Binding to this bacterial HEPN domain-containing protein posed a problem of mixed chemistry. Its helices carried charged, polar and nonpolar side chains close together, so a partner had to cover greasy surface without stranding polar groups away from water. The structures and binding effects described here were a prediction model's estimates, presumably reasonable ones, and none was measured.

Target sequence: MAKLAQAWQRSSREDFKVAKSLFDNKHYAYCLFFCHLAVEKALKRIYLLRQQKLPPFVHNLVRIADESGLQLDNALRMDLQELTTFNIKARYEIVKAQFHRQANKSYTQKWPTRSTEILNLLKKAR

Starting 64-residue minibinder: MSEEERKEIEEKVMRAAEEVVKKQGEDPAFSGLDFIRIFKKYGVDLLKDIGIVFDVFAKYEAQQ

Here is the predicted structure of the unmutated complex.
């Protein structure tokens, strides 16, 4: 359990480095996808540490957080809801083109910053 | 990009994708840096050709 929690913490940091690199290279939709992955792994680590069992195999960040025992204020819940959609939209071909048009610089630029804030909060929440 | 250049990249992407699928199945903490490392091994700059890479993986997921 401790080995897996450490692996998720490292993998979360690595995904976020990829997200930032993708933003710098103007790959905004893929930046958002990796922001989701980084936060998902951070939440799965918290779930594992708090519940002492494997988290569910889902991409819904609010569900992982709620079932882990974290208390979410409304702002964080809304952010996790929106982050959750980035995984779904990036994967499905029918909606993918629409998501790539929506994910321009103006929309995307807040999410690396907001993801940093969320990841720091989750690191402290242990 | 020429048709020949794209075809070469797609072949390399397919080979790298096969290794990625295998490694993801073995490692629940597989990361984006692991992605980049594998694609670099096959001569693919992931950041340059990320759209081709994701299109290949969309096909793998649709076949599952």
């Amino acid at each position: 359990m401790a080995k897996l929690a450490q692996a998720w913490q490292r993998s979360s940091r690595e995904d976020f480095k990829v997200a930032k690199s993708l933003f710098d290279n103007k790959h905004y939709a893929y930046c958002l996808f990796f922001c989701h992955l980084a936060v998902e792994k951070a939440l799965k680590r918290i779930y594992l540490l708090r519940q002492q069992k494997l988290p569910p195999f889902v991409h819904n960040l609010v569900r992982i957080a709620d079932e882990s025992g974290l208390q979410l204020d409304n702002a964080l819940r809304m952010d996790l809801q929106e982050l959750t959609t980035f995984n779904i939209k990036a994967r499905y071909e029918i909606v993918k083109a629409q998501f790539h048009r929506q994910a321009n610089k103006s929309y995307t630029q807040k999410w690396p910053t907001r993801s940093t804030e969320i990841l720091n909060l989750l690191k402290k929440a242990r | 990009m020429s048709e020949e250049e794209r075809k070469e990249i797609e072949e390399k992407v397919m080979r790298a994708a096969e290794e990625v699928v295998k490694k993801q199945g073995e490692d629940p903490a597989f990361s984006g840096l692991d992605f980049i490392r594998i694609f670099k091994k096959y001569g693919v700059d992931l950041l340059k050709d990320i759209g081709i890479v994701f299109d290949v993986f969309a096909k793998y997921e649709a076949q599952q």

The starting binder, which served as the first lead, had no reliably modelled position on the target.

## Design 1

For L to M at position 33 with F to Y at position 54, the predicted binding verdict was unfavorable. The substitutions put a more flexible side chain in the binder's second helix and added a hydroxyl in its third. Neither version docked convincingly, so there were no contacts to explain the decline.

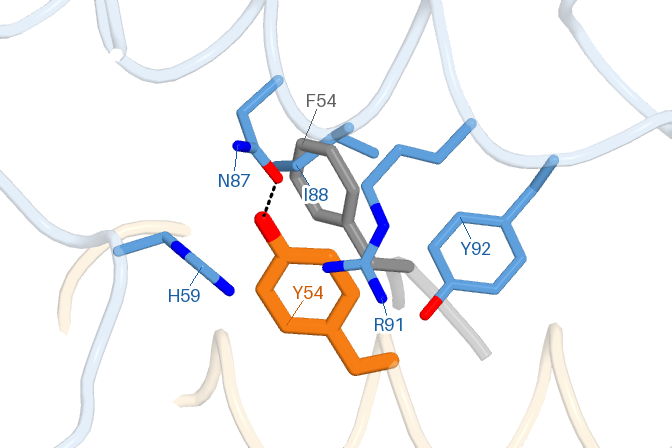
F to Y at position 54 near target H59, R91 and Y92, with the old binder overlaid on the new pose (old side chain gray, new orange, target residues blue). In every panel, a dashed line is a polar contact in that particular model; the text counts only contacts that most of the models share.

## Design 2

Introducing A to S at position 29 and L to D at position 33 decreased predicted affinity. Both made the binder more polar, in a loop and the second helix respectively. Its placement remained uncertain, leaving the cause unclear, and the starting sequence stayed the lead.

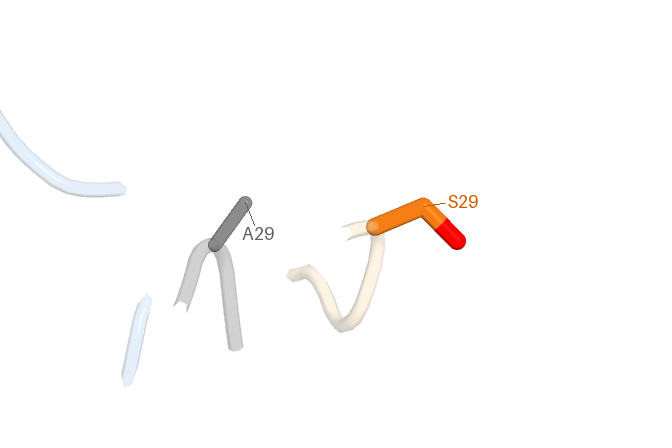
A to S at position 29, with the old binder overlaid on the new pose and no target residue close enough to draw.

## Design 3

The variant with L to Y at position 33, L to I at position 47 and G to P at position 51 was predicted to bind far more strongly, and became the current lead.

A defined interface appeared. Binder Y33 lay against target E14, K17 and V18, where its ring could cover the valine and the carbon stems of the charged residues. Binder I47, in a loop, nestled against target S21, L22 and N25, and its backbone hydrogen-bonded to target H27. Binder P51, in the third helix, met the rings of target H27 and Y30. Proline may also have stiffened the start of that helix, but the gain could not be credited to any one substitution.

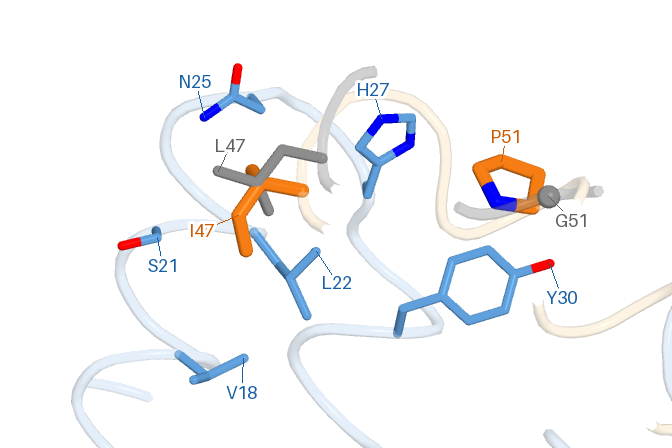
L to I at position 47 and G to P at position 51, with target S21, L22, N25, H27 and Y30.

## Design 4

With I to A at position 36, the computed verdict was strongly unfavorable. Binder I36, in the second helix, had only grazed target V18, yet with alanine there the binder had no dependable pose. So light a contact hardly explained the loss. The larger side chain may have supported the binder's own packing in this particular sequence.

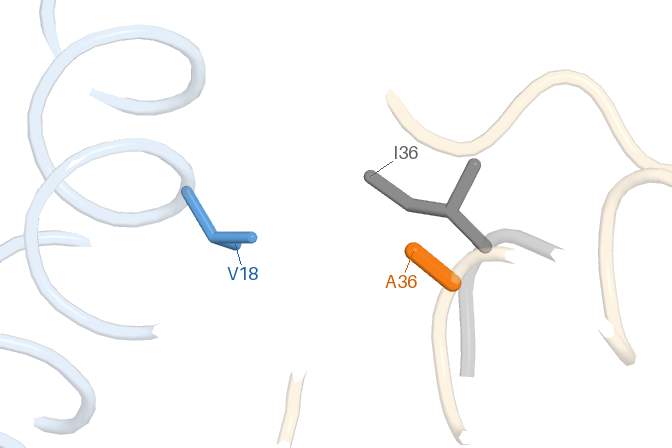
I to A at position 36 near target V18, with the variant overlaid on the earlier pose.

## Design 5

Introducing S to L at position 31 and K to Y at position 48 sharply lowered predicted affinity. Both sat in binder loops. S31 had fitted against target S11 and E14, hydrogen-bonding to the latter, and the K48 backbone had bonded to target H27. The variant could not be placed with confidence. Leucine's greater bulk and lack of a hydroxyl were plausible causes, though the tyrosine may have contributed.

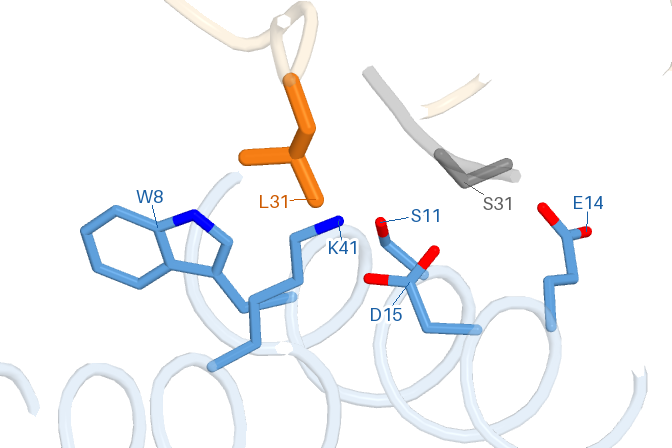
S to L at position 31 near target S11, E14 and D15, with the variant overlaid on the earlier pose.

## Design 6

Combining P to S at position 28, A to T at position 29 and I to Q at position 47 gave much weaker predicted binding than the current lead. Binder P28 and A29 had rested on target L4 and A7, with backbone hydrogen bonds to target W8 and S11. No reliable pose survived. Both contacting loops had traded nonpolar side chains for polar ones, and either could have been responsible.

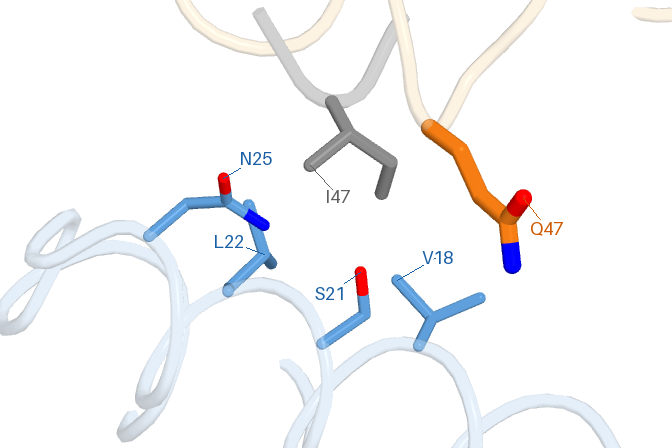
I to Q at position 47, with target V18, S21, L22 and N25.

## Design 7

For I to R at position 47, the modelled verdict was heavily unfavorable. The binder lost its defined placement, and this time a single substitution was responsible. A long, charged arginine was probably a poor replacement for the compact hydrocarbon that had fitted against target S21, L22 and N25.

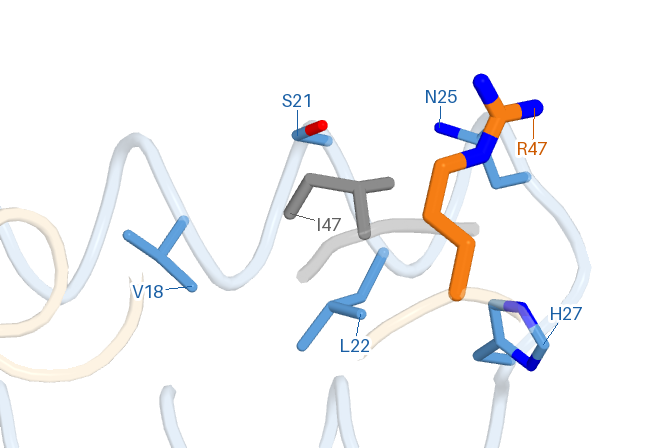
I to R at position 47, with target S21, L22, N25 and H27.

## Design 8

Introducing Y to R at position 33 greatly reduced predicted affinity. The tyrosine had spanned target E14, K17 and V18, whereas the arginine variant found no convincing pose. Arginine could in principle pair with target E14, but it would also sit near the positive K17 and cover V18 less well. The patch seemed to prefer a broad, uncharged ring.

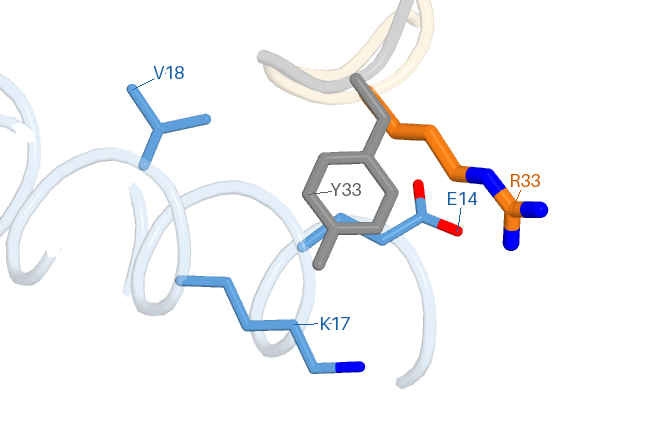
Y to R at position 33, with target E14, K17 and V18.

## Design 9

The variant with D to N at position 49 was expected to bind more strongly, and replaced the current lead. Neither residue at this loop position made lasting contact with the target, and the backbone hydrogen bond from binder K48 to target H27 disappeared. The contacts therefore did not explain the gain. Removing a negative charge may have helped the loop indirectly.

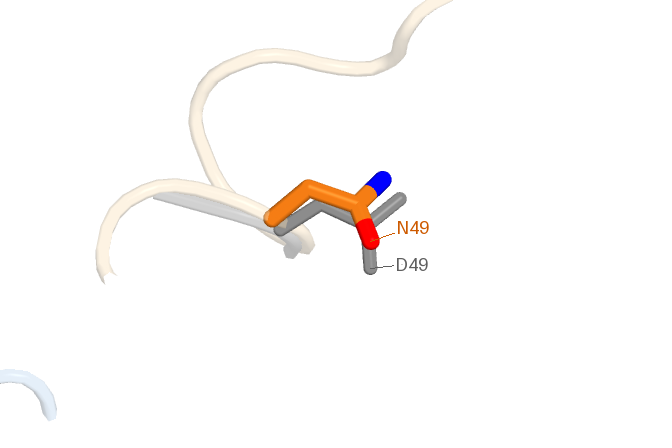
D to N at position 49, with no target residue close enough to draw.

## Design 10

For S to D at position 31 with Y to E at position 33, the predicted verdict was decidedly unfavorable. Binder S31 and Y33 had both touched target E14, and the variant had no trustworthy pose. Placing carboxylates near target E14 and D15 probably caused repulsion, on top of the loss of the tyrosine ring.

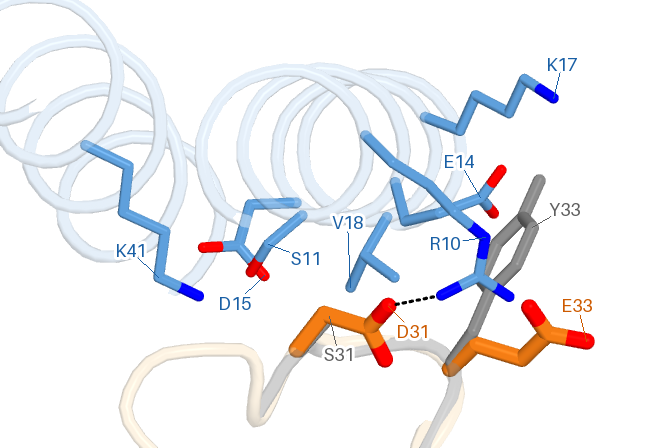
S to D at position 31 and Y to E at position 33, with target S11, E14, D15, K17 and V18.

## Design 11

Introducing Q to K at position 24 and F to L at position 39 increased predicted affinity, and both were carried forward in the new lead. These positions, in the binder's first and second helices, had no persistent target contact before or after. Any benefit presumably came through overall charge or internal packing, and the two substitutions were not tested apart.

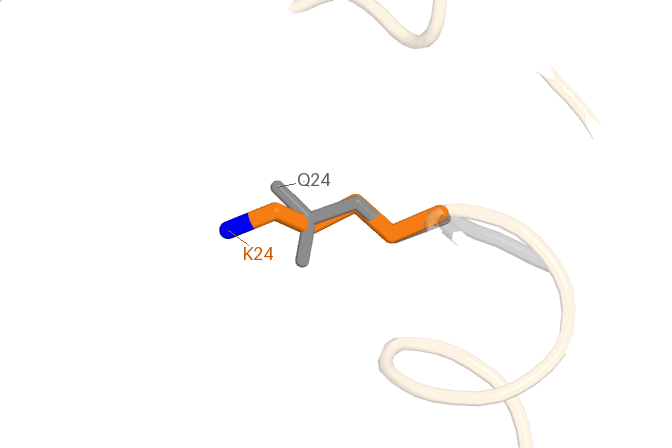
Q to K at position 24, with no target residue close enough to draw.

## Design 12

The variant with P to M at position 28 and F to L at position 30 was predicted to bind far less strongly than the current lead. Locally, contacts grew. Binder M28 kept the proline's interactions with target L4 and W8 and reached target L54, while the binder L30 backbone retained its bond to target K41 and added one to S11.

Further along, however, binder I47 and I50 both left target L22, and I47 lost its backbone bond to target H27. Reshaping one loop apparently unseated the other end of the interface.

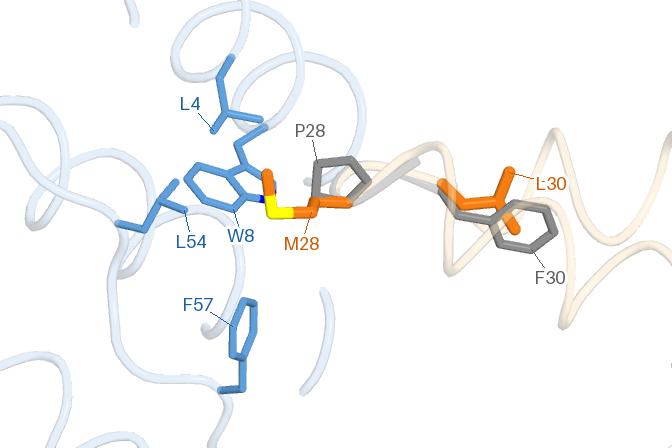
P to M at position 28 and F to L at position 30, with target L4, W8, L54 and F57.

## Design 13

With F to W at position 30 and S to Y at position 31, the computed verdict was strongly unfavorable. The binder shifted. Its W30 lay on target L4, A7 and W8 in place of bonding to K41, while P28 and A29 lost their hold on those same residues. Binder Y31 kept none of the serine's contacts with target S11 and E14.

New contacts formed from binder Y33, I36 and F54 to target D15, V18 and R91, respectively, but did not compensate. The enlarged loop was probably too bulky for its original seat.

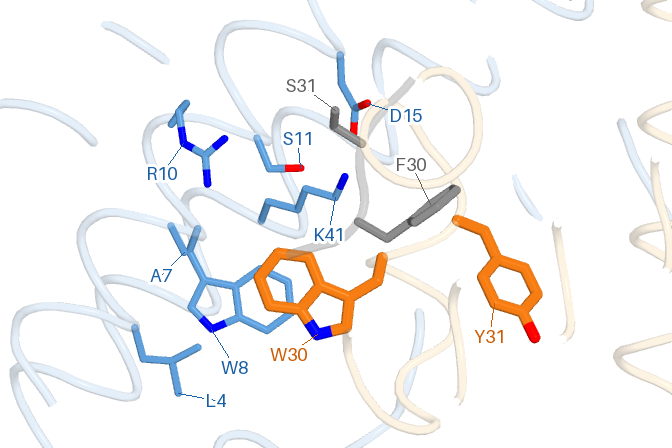
F to W at position 30 and S to Y at position 31, with target L4, A7, W8, S11 and K41.

## Design 14

Introducing F to E at position 30, P to I at position 51 and E to Y at position 61 cut predicted affinity severely. In a shifted pose, binder E30 lacked the backbone bond to target K41, and binder I51 touched target Y30 but no longer H27. Position 61, in the third helix, stayed out of contact.

Binder P28 and A29 lost their backbone bonds to target W8 and S11. Binder I36 settled onto target V18, but binder R37 approached the similarly charged target R10. The displaced loop and this repulsion were both plausible costs.

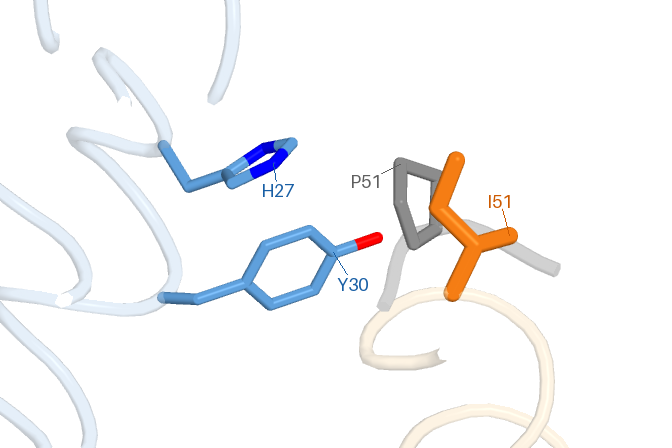
P to I at position 51, with target H27 and Y30.

## Design 15

The variant with I to S at position 47 was predicted to bind much more weakly than the current lead. Serine kept neither the packing on target L22 and N25 nor the backbone bond to H27, and binder P51 came off target Y30. Binder D34 no longer sat close to the like-charged target E14, but that did not offset the damage. The isoleucine seemed to hold its neighbours in place as well as filling its own site.

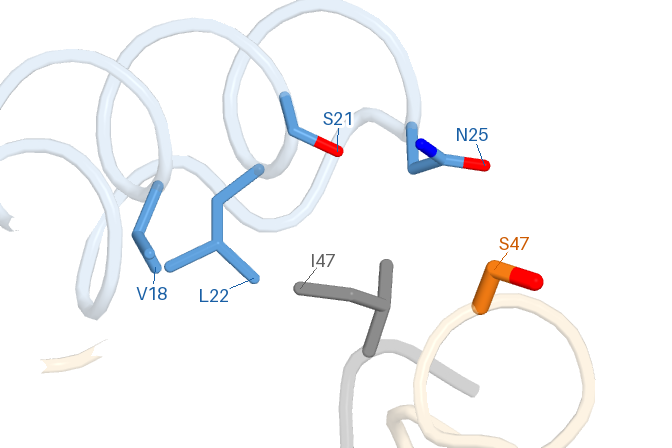
I to S at position 47, with target V18, S21, L22 and N25.

## Design 16

For Y to L at position 33 with I to L at position 36, the modelled verdict was very unfavorable. Binder L33 reached target E14 but not K17 or V18, and L36 only brushed V18, as isoleucine had. The binder F30 backbone gained a bond to target S11, while binder I47 and I50 left target L22 and I47 lost its bond to H27. Leucine probably lacked the reach of the tyrosine, although position 36 may have shared the blame.

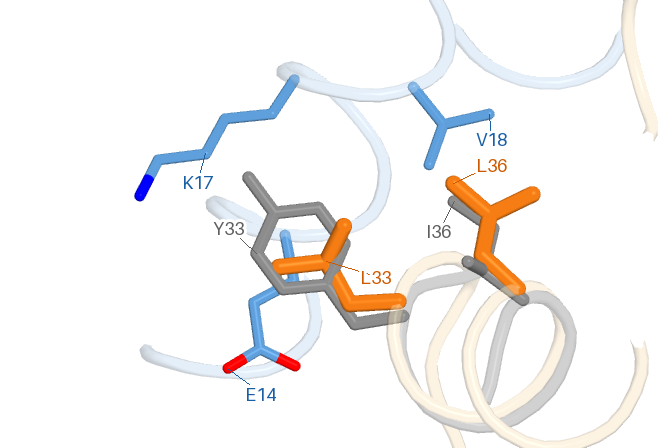
Y to L at position 33 and I to L at position 36, with target E14, K17 and V18.

## Design 17

Introducing I to M at position 50 and P to M at position 51 decreased predicted affinity. In the binder's third helix, M50 preserved the isoleucine's contacts with target L22, H27 and Y30. M51 merely skimmed target Y30 and H100, where proline had sat firmly against H27 and Y30. This pointed to the loss of the compact, rigid proline as the likelier cause.

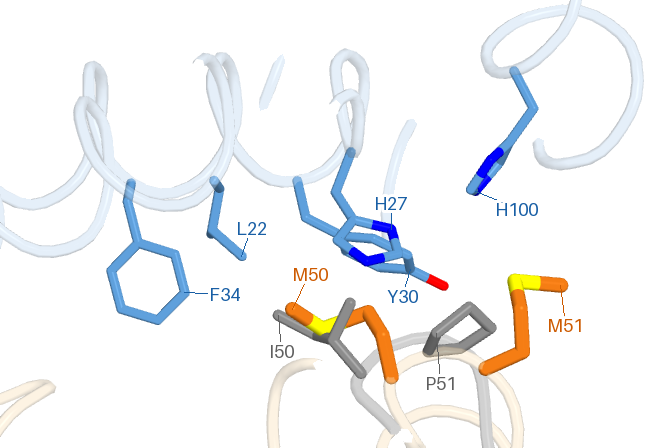
I to M at position 50 and P to M at position 51, with target L22, H27, Y30 and H100.

## Design 18

Combining I to L at position 36, I to K at position 47 and E to S at position 61 gave far weaker predicted binding than the current lead. Binder L36 still only grazed target V18, and S61 made no lasting contact. Binder K47 touched target N25 and hydrogen-bonded to S21, but gave up L22 and the backbone bond to H27.

Binder I50 also left target L22, and P51 left target H27 and Y30, although the binder F30 backbone gained a bond to target S11. The added hydrogen bonds seemed a poor exchange for nonpolar packing.

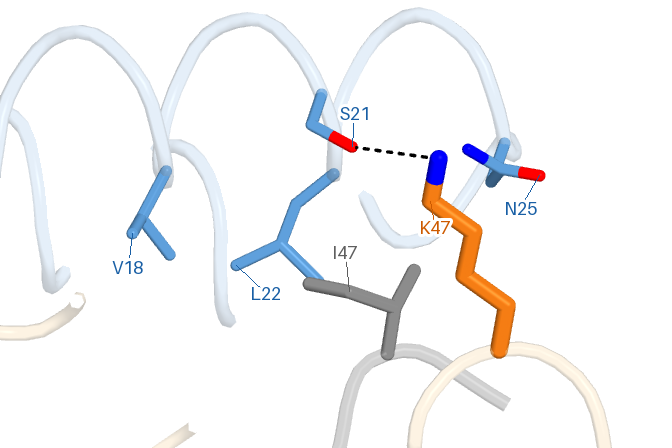
I to K at position 47, with target V18, S21, L22 and N25.

## Design 19

For V to A at position 13 with I to A at position 36, the predicted verdict was favorable, and this became the current lead. Position 13, in the first helix, remained clear of the target, and position 36 lost its faint contact with target V18, so the interface offered no explanation.

The same alanine at position 36 had been very damaging in design 4. Here it came with A13 and the retained K24, L39 and N49, which suggested that its effect depended on the rest of the binder.

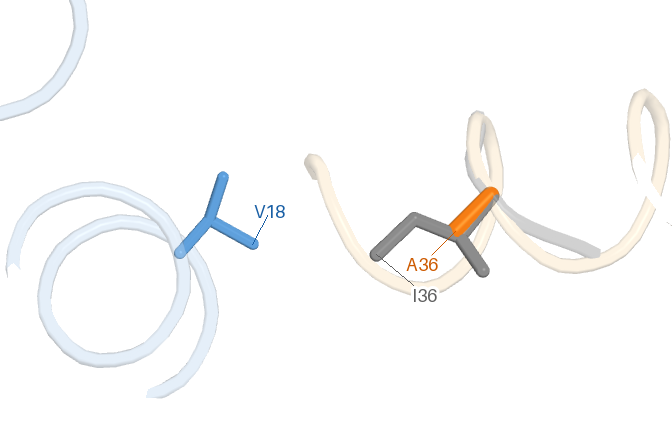
I to A at position 36, with target V18.

## What the target favored

Design 19 was the best overall, with a confidently modelled interface and far stronger predicted binding than the start. It carried the substitutions from designs 3, 9, 11 and 19.

Final sequence: MSEEERKEIEEKAMRAAEEVVKKKGEDPAFSGYDFARILKKYGVDLIKNIPIVFDVFAKYEAQQ

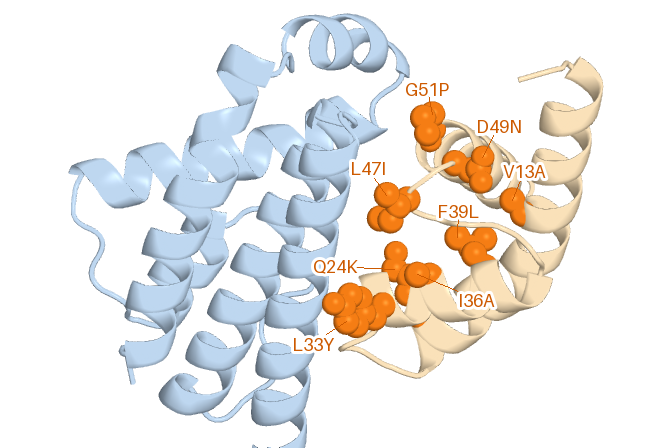
The final complex, with the target pale blue, the binder pale orange and side chains that differ from the start as orange spheres.

The predictions favored a close-fitting stretch at binder positions 28 to 32. P28 and A29 covered target L4, A7 and W8, while the backbone hydrogen-bonded to target W8, S11, K41 and D15. A small hydroxyl-bearing residue suited position 31, beside target E14, and variants that replaced binder F30 all fared badly. Position 33 did best with tyrosine, whose ring spanned target E14, K17 and V18.

At the other end, the models favored branched, nonpolar I47 against target S21, L22 and N25, a hydrophobic residue at position 50 over target L22, and proline at position 51 against target H27 and Y30. Binder F54 lay on the aromatic target residues Y30, F33 and F34, and binder D55 formed a salt bridge with target K96, though neither was tested alone.

The predictions argued against polar or charged side chains at position 47, charge at position 33, bulk at position 31 and added acids near target E14, which already had binder D34 close by. They also disfavored local gains that loosened the packing on target L22 and H27. Substitutions away from the interface could improve predicted binding, but position 36 showed that they had to be judged in the context of the whole sequence.